Substitutions in a nanobody against a DUF7716 domain from Paracoccus siganidrum

The starting design was a 125-residue nanobody (VHH) that the modelling could not seat with confidence on its target, a DUF7716 domain-containing protein from Paracoccus siganidrum. Every structure and binding effect described here was computed, and none was measured.

Target sequence: MMTLRKALDQFEDLTWSDAIFIDRRQPINMDTVCLIHDPDDVEDEKVDLPDVAIELGFDYLMDVQSLQSICLNMREQMPDAKVEDIFRAFLFYLKNDAFIVIQ

Starting nanobody: QVQLVESGGGSVQAGGSLRLSCAASGQIDSDYTLGWFRQAPGKEREGVAALLVFVGYTYYADSVKGRFTVSLDNAKNTVYLQMNSLKPEDTALYYCAARDEFPLNFLDPSEYDYWGQGTQVTVSA

The predicted pose of the binder on its target:
């Protein structure tokens, strides 16, 4: 498991076929703990969550491909983007299901 | 529509604490972004803190980071600003604001649609 900060900072190293799971009962910030795991590793299809996610009380957030697309899109618009800038783009995407546009 | 009324302002010596309240008279749901702004005499209104209700994310101006905390009590439909370690530079009229969408800049007053009338905070040396 890793923090959301680390996942955004090192997004290129994440396995594209994985998904991101978090405790959706807690506020989301850069220190939010992420489980990055194969979303198809499911024992009970009615629950549709990996056993480790169930044990942690974590729920699906997004796939790694979407996270990587958010990060790449933000770097195209702002080549010197810091992780804080990428986190803003990530929050925008969560709210709007769309990429942020910097003008 | 949302109506906002601030309270809790007052006078305090430097190093002291105050808690501002902002009572909302309309429904604040998860789509809202809530903000606190302030305006000192002769200066432009500036953003202090914001809260994205959707995910509970909070954002602060550098000048107040670590000293101020924004929160929402959904049951009371009330936004709070806890201000600790107050400085004379924090003296201002403080405004609560709201927007029912995600702002591109959390601390830009032009992106907020609903405003309170303000509550005065005075910090003496």
């Amino acid at each position: 498991m890793m923090t959301l900060r680390k996942a955004l900072d090192q997004f290129e190293d994440l396995t594209w076929s994985d998904a991101i799971f978090i405790d959706r009962r807690q506020p989301i910030n850069m220190d939010t703990v992420c489980l990055i795991h194969d979303p198809d590793d499911v024992e009970d299809e009615k629950v549709d969550l990996p056993d480790v996610a169930i044990e942690l009380g974590f729920d699906y957030l997004m796939d790694v491909q979407s996270l990587q697309s958010i990060c790449l899109n933000m770097r195209e618009q702002m080549p010197d983007a810091k992780v804080e800038d990428i986190f803003r783009a990530f929050l925008f995407y969560l709210k709007n299901d769309a990429f942020i546009v910097i003008q | 529509q949302v109506q906002l009324v601030e309270s809790g302002g007052g006078s305090v010596q430097a190093g002291g604490s105050l808690r501002l309240s902002c009572a909302a008279s309309g429904q604040i749901d998860s789509d809202y972004t809530l903000g606190w702004f302030r305006q000192a005499p002769g200066k432009e209104r500036e953003g202090v803190a914001a809260l994205l209700v959707f995910v509970g994310y909070t954002y602060y101006a550098d000048s107040v980071k670590g000293r101020f905390t924004v929160s929402l009590d959904n049951a009371k439909n009330t936004v709070y600003l806890q201000m600790n370690s107050l400085k004379p530079e924090d003296t201002a009229l403080y405004y609560c604001a709201a927007r029912d969408e995600f702002p591109l800049n959390f601390l830009d007053p032009s992106e907020y649609d609903y405003w309170g009338q303000g509550t005065q905070v005075t910090v003496s040396a």

Residues are numbered sequentially along each chain, with no antibody numbering scheme. Each mutant was made from the best design up to that point, the working design, and compared with it.

After L104I and F106W, both in CDR3, the predicted affinity for the target was higher, and the nanobody had a defined pose. Its Ile104 lay against the target's Ile100 and made a backbone hydrogen bond to Arg88, while its Trp106 rested on Arg88 and Leu91 in a target helix. A broad indole suits a surface made of leucine and the long stem of arginine, but neither substitution can take the credit alone. Both were carried forward.

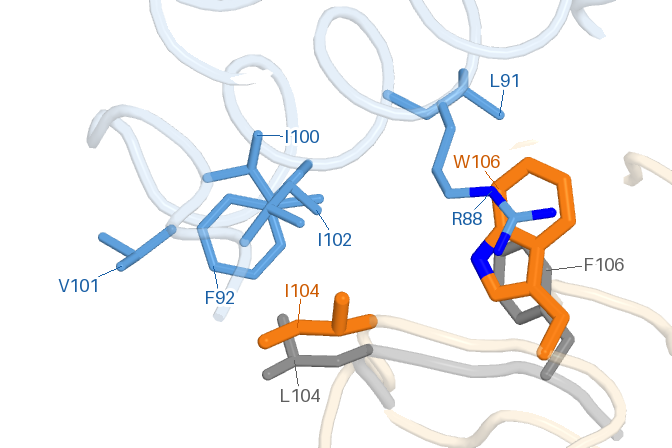
L104I and F106W near the target's Arg88, Leu91 and Ile100, with old side chains gray, new ones orange and target residues blue. In every panel, a dashed line is a polar contact in that particular model; the discussion ignores those that don't recur across predictions.

For the mutant with Y59K in CDR2 and I104V in CDR3, predicted binding deteriorated sharply, and no reliable pose remained. The nanobody's Tyr59 had only grazed the target's Arg88, whereas Ile104 had been seated on Ile100. Lysine may have been repelled by the arginine, or valine may have been too short for the nonpolar contact. The pair was dropped.

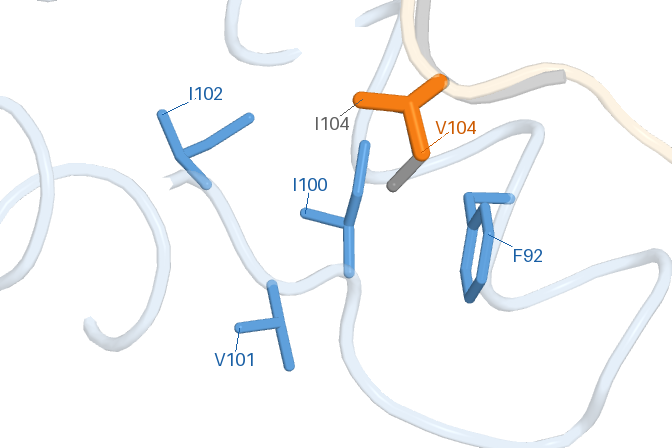
I104V laid onto the earlier design's pose, near the target's Phe92, Ile100 and Ile102.

Looking at F54E in CDR2, the computed verdict was strongly unfavorable. The nanobody's Phe54 had leaned on the target's Leu94 and Lys95, and with glutamate the complex could not be placed reliably. An acid beside a lysine might seem attractive, but the ring had probably been using the lysine's hydrocarbon stem and the leucine as one greasy surface. Phe54 stayed.

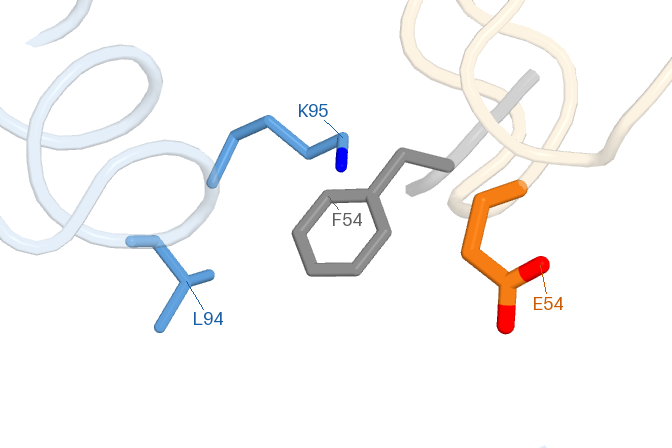
F54E laid onto the earlier design's pose, beside the target's Leu94 and Lys95.

Carrying N105Y in CDR3, the modelled complex appeared more stable than that of the working design. Asparagine had just brushed the target's Arg88, and tyrosine brushed both Arg88 and Ile102. Such light contacts hardly explain the gain, though the ring may have covered the edge of the site or steadied the loop. Tyr105 was kept.

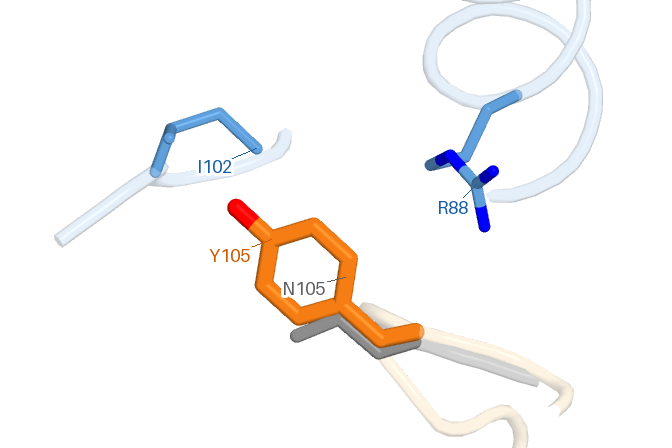
N105Y with the target's Arg88 and Ile102.

The predicted effect of Y57L in CDR2 was strongly negative. The nanobody's Tyr57 had spanned Asn29 in a target loop and Phe87 and Leu91 in the helix, while the leucine mutant had no dependable pose. Leucine is hydrophobic too, so the missing feature was probably the reach and flat face of an aromatic ring. The substitution was discarded.

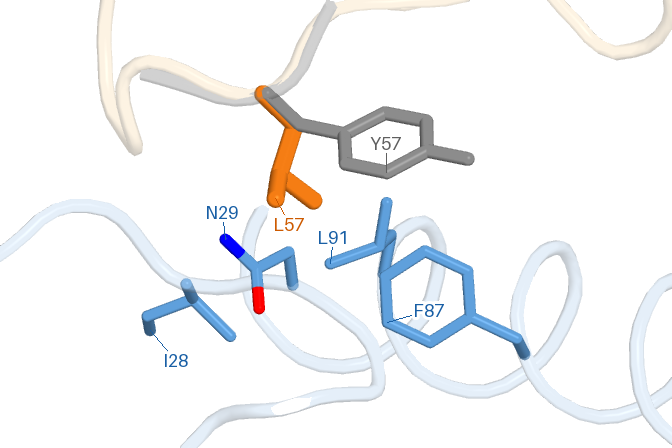
Y57L laid onto the earlier design's pose, near the target's Asn29, Phe87 and Leu91.

After G56Y in CDR2, the computed affinity was higher. Tyrosine made only glancing contact with the target's Pro27, as glycine had, and the nanobody's neighboring Val55 lost its packing against Leu91. These contacts do not account for the improvement, although replacing a flexible glycine may have stiffened the loop. Tyr56 joined the working design.

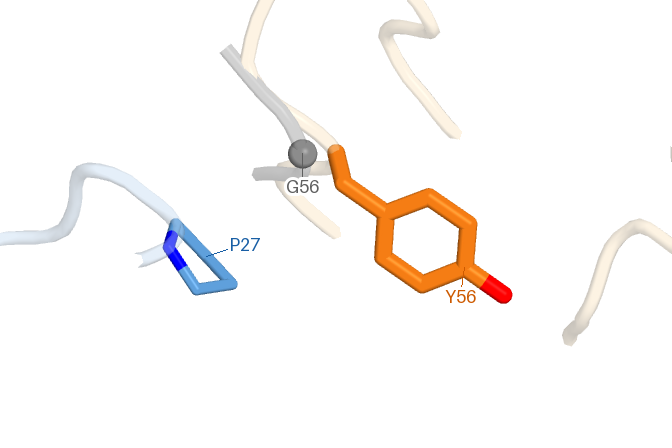
G56Y beside the target's Pro27.

For the F54M mutant, predicted binding fell steeply. Methionine kept this CDR2 position nonpolar, yet phenylalanine's contacts with the target's Leu94 and Lys95 gave way to an uncertain pose. Together with the glutamate result, this suggested that the spot needed a rigid, flat ring and that hydrophobicity alone was insufficient. Phe54 was retained.

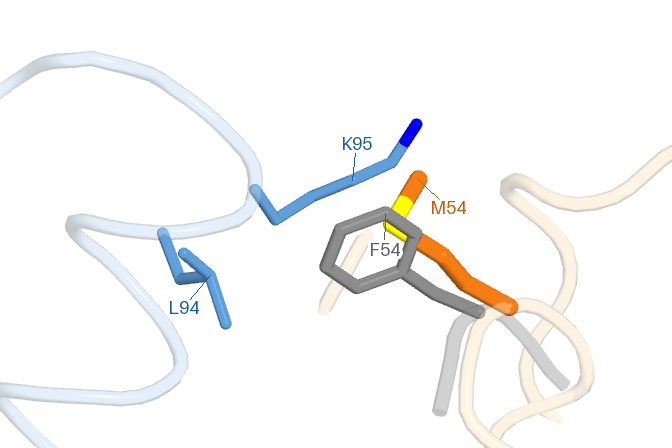
F54M laid onto the earlier design's pose, beside the target's Leu94 and Lys95.

Looking at D31Q in CDR1 together with Y56W in CDR2, the computed verdict was about neutral. The nanobody's Asp31 had formed a salt bridge with the target's Lys95, which glutamine replaced with a hydrogen bond. Meanwhile tryptophan settled against Pro27 more fully than tyrosine had. A small loss and a small gain may have cancelled, or neither may have mattered much. The working design did not change.

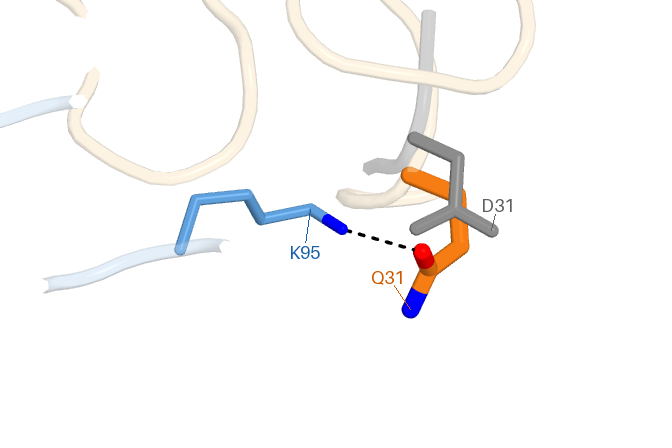
D31Q beside the target's Lys95.

Carrying T33D in CDR1 and W106F in CDR3, the complex was predicted to be less stable. The nanobody's Thr33 had made no lasting target contact, and Asp33 formed a salt bridge with Lys95. However, Asp31 gave up its own bridge to that lysine for a backbone hydrogen bond, so the charge pair had merely moved. Trp106 had by now covered the target's Phe87, Arg88 and Leu91, whereas phenylalanine reached only Arg88. That lost coverage was a plausible cause, though it was not tested separately. Neither substitution was kept.

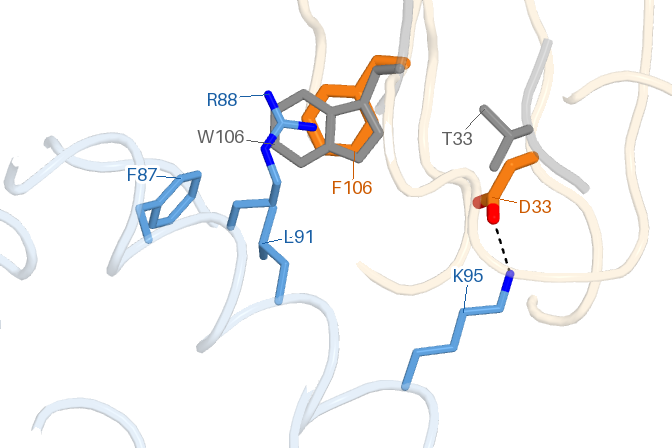
W106F and T33D with the target's Phe87, Arg88, Leu91 and Lys95.

The modelled effect of F102L in CDR3 was positive. Phenylalanine had contacted the target's Leu91, Phe92 and Lys95, and leucine kept only the latter two. Its neighbors made up the difference, with the nanobody's Phe54 gaining Leu91 and Ile104 gaining Phe92. The smaller side chain seemed to let the surrounding residues fit the helix more closely. Leu102 was carried forward.

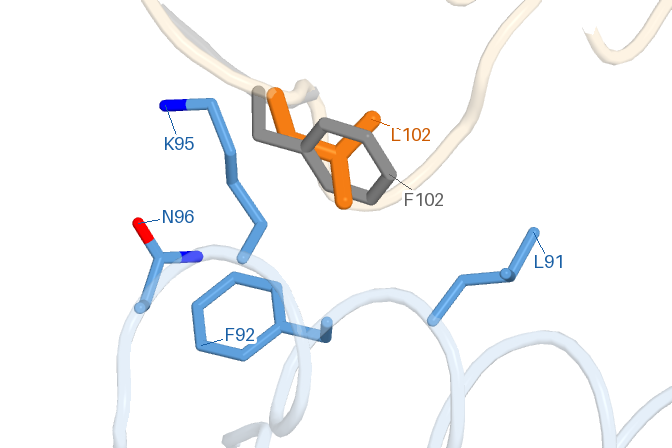
F102L with the target's Leu91, Phe92 and Lys95.

After Y57F in CDR2 and S110E in CDR3, the expected affinity was higher. Phe57 kept the same target partners as tyrosine, Asn29, Phe87 and Leu91, so the hydroxyl appeared dispensable. Neither serine nor glutamate at nanobody position 110 held a persistent contact with the target. The contacts therefore left the gain unexplained, and either substitution could have supplied it. Both entered the working design.

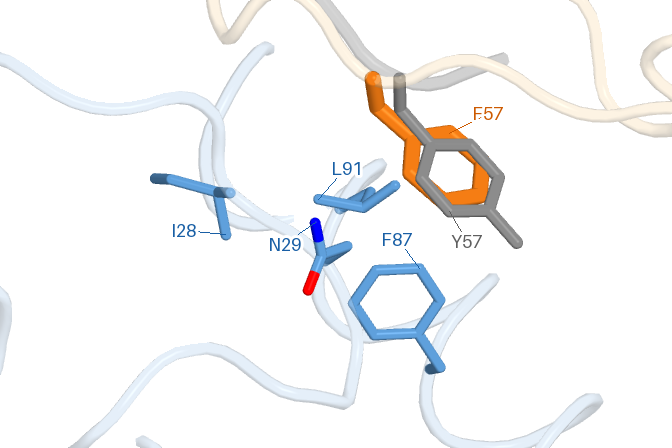
Y57F with the target's Asn29, Phe87 and Leu91.

For the V55I mutant in CDR2, computed binding deteriorated badly, and the pose became unreliable. The nanobody's Val55 had nestled against the target's Ile28, with a hydrogen bond joining their backbones. Such a bond needs a close approach, so even one extra carbon may have pushed the chains out of register. Valine stayed.

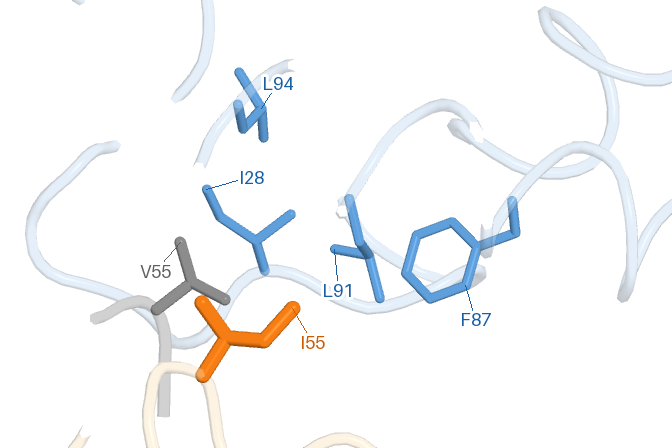
V55I near the target's Ile28, Phe87, Leu91 and Leu94.

Looking at Y56M, the predicted verdict was essentially neutral. The nanobody's Tyr56 had by this stage come to rest on the target's Pro27, and methionine did the same. This CDR2 contact seemed to accept a sizeable, largely nonpolar side chain with or without a ring. With nothing gained, tyrosine remained.

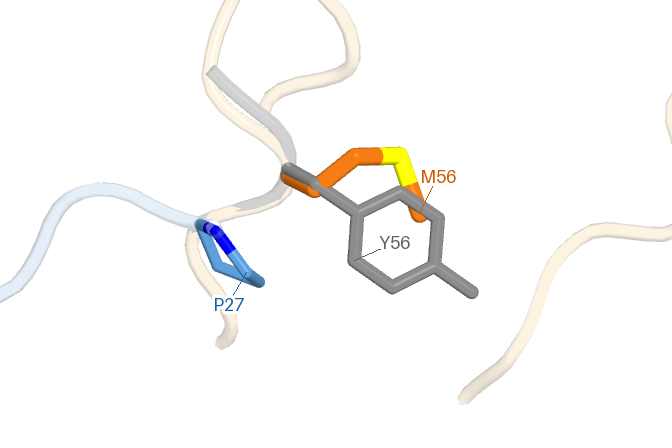
Y56M beside the target's Pro27.

Carrying W106D, the modelled complex appeared far less stable and had no trustworthy pose. Aspartate could in principle have paired with the target's Arg88, but it removed the large CDR3 ring that had lain across Phe87, Arg88 and Leu91. As at nanobody position 54, a basic target residue apparently served better as a packing surface than as a charge partner. Trp106 stayed.

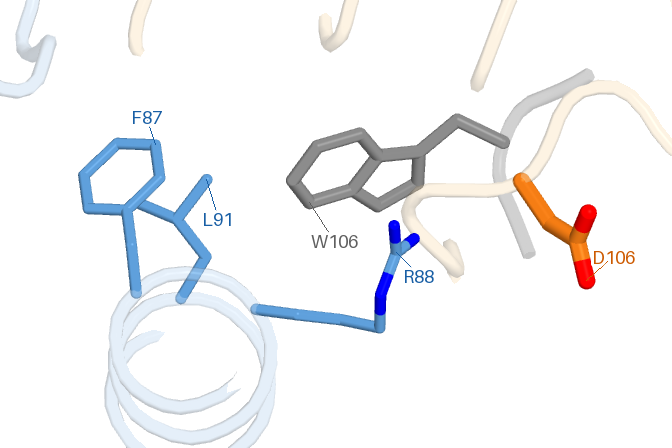
W106D laid onto the earlier design's pose, near the target's Phe87, Arg88 and Leu91.

The computed effect of Y105N, which restored the original CDR3 residue, was strongly negative. Tyr105 had touched the target's Arg88 and Ile102 only lightly, yet without it the pose was no longer dependable. Asparagine had been compatible with a defined pose earlier, so the design may have come to rely on tyrosine for its loop shape. The contacts alone did not explain so large a loss. Tyr105 was retained.

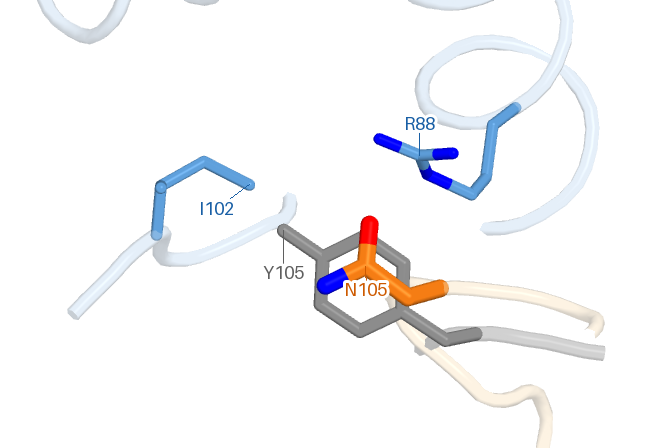
Y105N with the target's Arg88 and Ile102.

After Y105F and W106Y in CDR3, the predicted affinity was much lower. Phe105 pressed more firmly on the target's Arg88 than tyrosine had, but no longer reached Ile102. Tyr106 kept Arg88 while losing tryptophan's contacts with Phe87 and Leu91, and the nanobody's Ile104 came off Phe92. The loop seemed to have withdrawn from the hydrophobic face of the helix, although the blame could not be divided between the substitutions. Both were dropped.

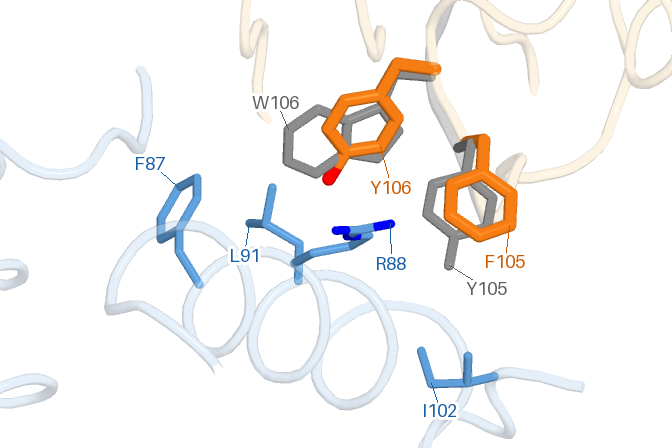
W106Y and Y105F with the target's Phe87, Arg88, Leu91 and Ile102.

For the Y56N mutant in CDR2, predicted binding deteriorated. Asparagine still lay against the target's Pro27, but over in CDR3 Ile104 lost its contact with Phe92. Since methionine had been tolerated here and glycine had done worse than tyrosine, a small or polar residue may have supported the overall pose less well. Tyr56 stayed.

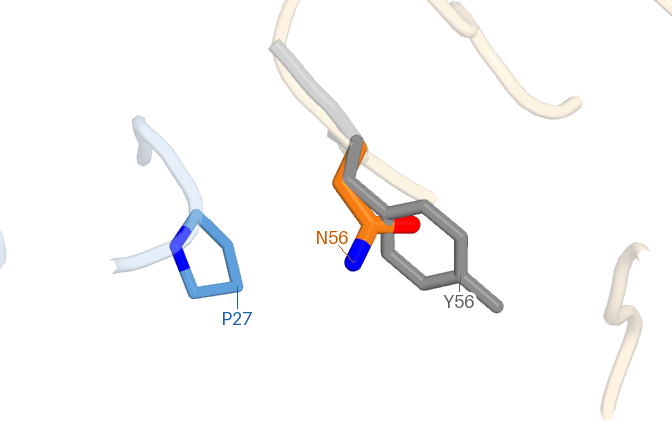
Y56N beside the target's Pro27.

The best design overall was the one reached with Y57F and S110E, which also carried G56Y, F102L, L104I, N105Y and F106W. It was predicted to bind far better than the start, with a confidently modelled interface.

Final nanobody: QVQLVESGGGSVQAGGSLRLSCAASGQIDSDYTLGWFRQAPGKEREGVAALLVFVYFTYYADSVKGRFTVSLDNAKNTVYLQMNSLKPEDTALYYCAARDELPIYWLDPEEYDYWGQGTQVTVSA

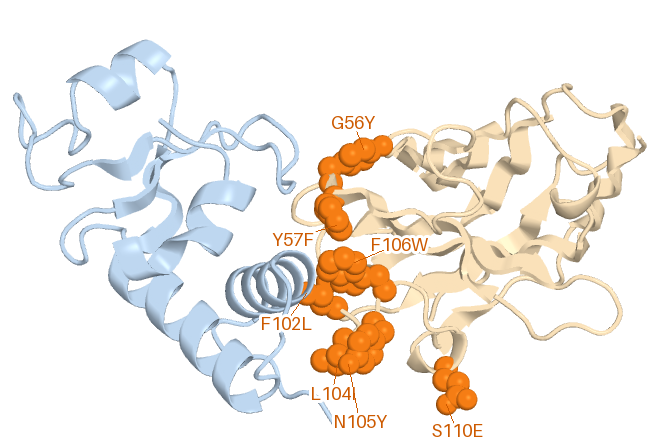
The whole final complex, with the target pale blue, the nanobody pale orange and side chains that differ from the start as orange spheres.

For this target, the predictions favored largely nonpolar coverage of the helical surface from Phe87 to Lys95, with the loops at Pro27 to Asn29 and Ile100 to Ile102 engaged alongside. In the nanobody's CDR2, that meant Phe54 on the target's Leu91, Leu94 and Lys95, a compact Val55 bonded through its backbone to Ile28, a sizeable residue such as tyrosine or methionine at 56 over Pro27, and an aromatic ring at 57 across Asn29, Phe87 and Leu91.

In CDR3, they favored Leu102 against the target's Phe92 and Lys95, Ile104 against Phe92 and Ile100 with a backbone bond to Arg88, Tyr105 despite its light contacts, and Trp106 across Phe87, Arg88 and Leu91. The nanobody's Asp31 supplied a salt bridge to Lys95, though a mutant with glutamine there fared about as well.

The predictions argued against trading the rings at nanobody positions 54 and 106 for acids, even beside lysine or arginine, and against nonaromatic replacements at 54 or 57. Extra bulk at 55 and asparagine at 56 or 105 were also disfavored, as were smaller rings at 106, though those were tested only alongside other substitutions.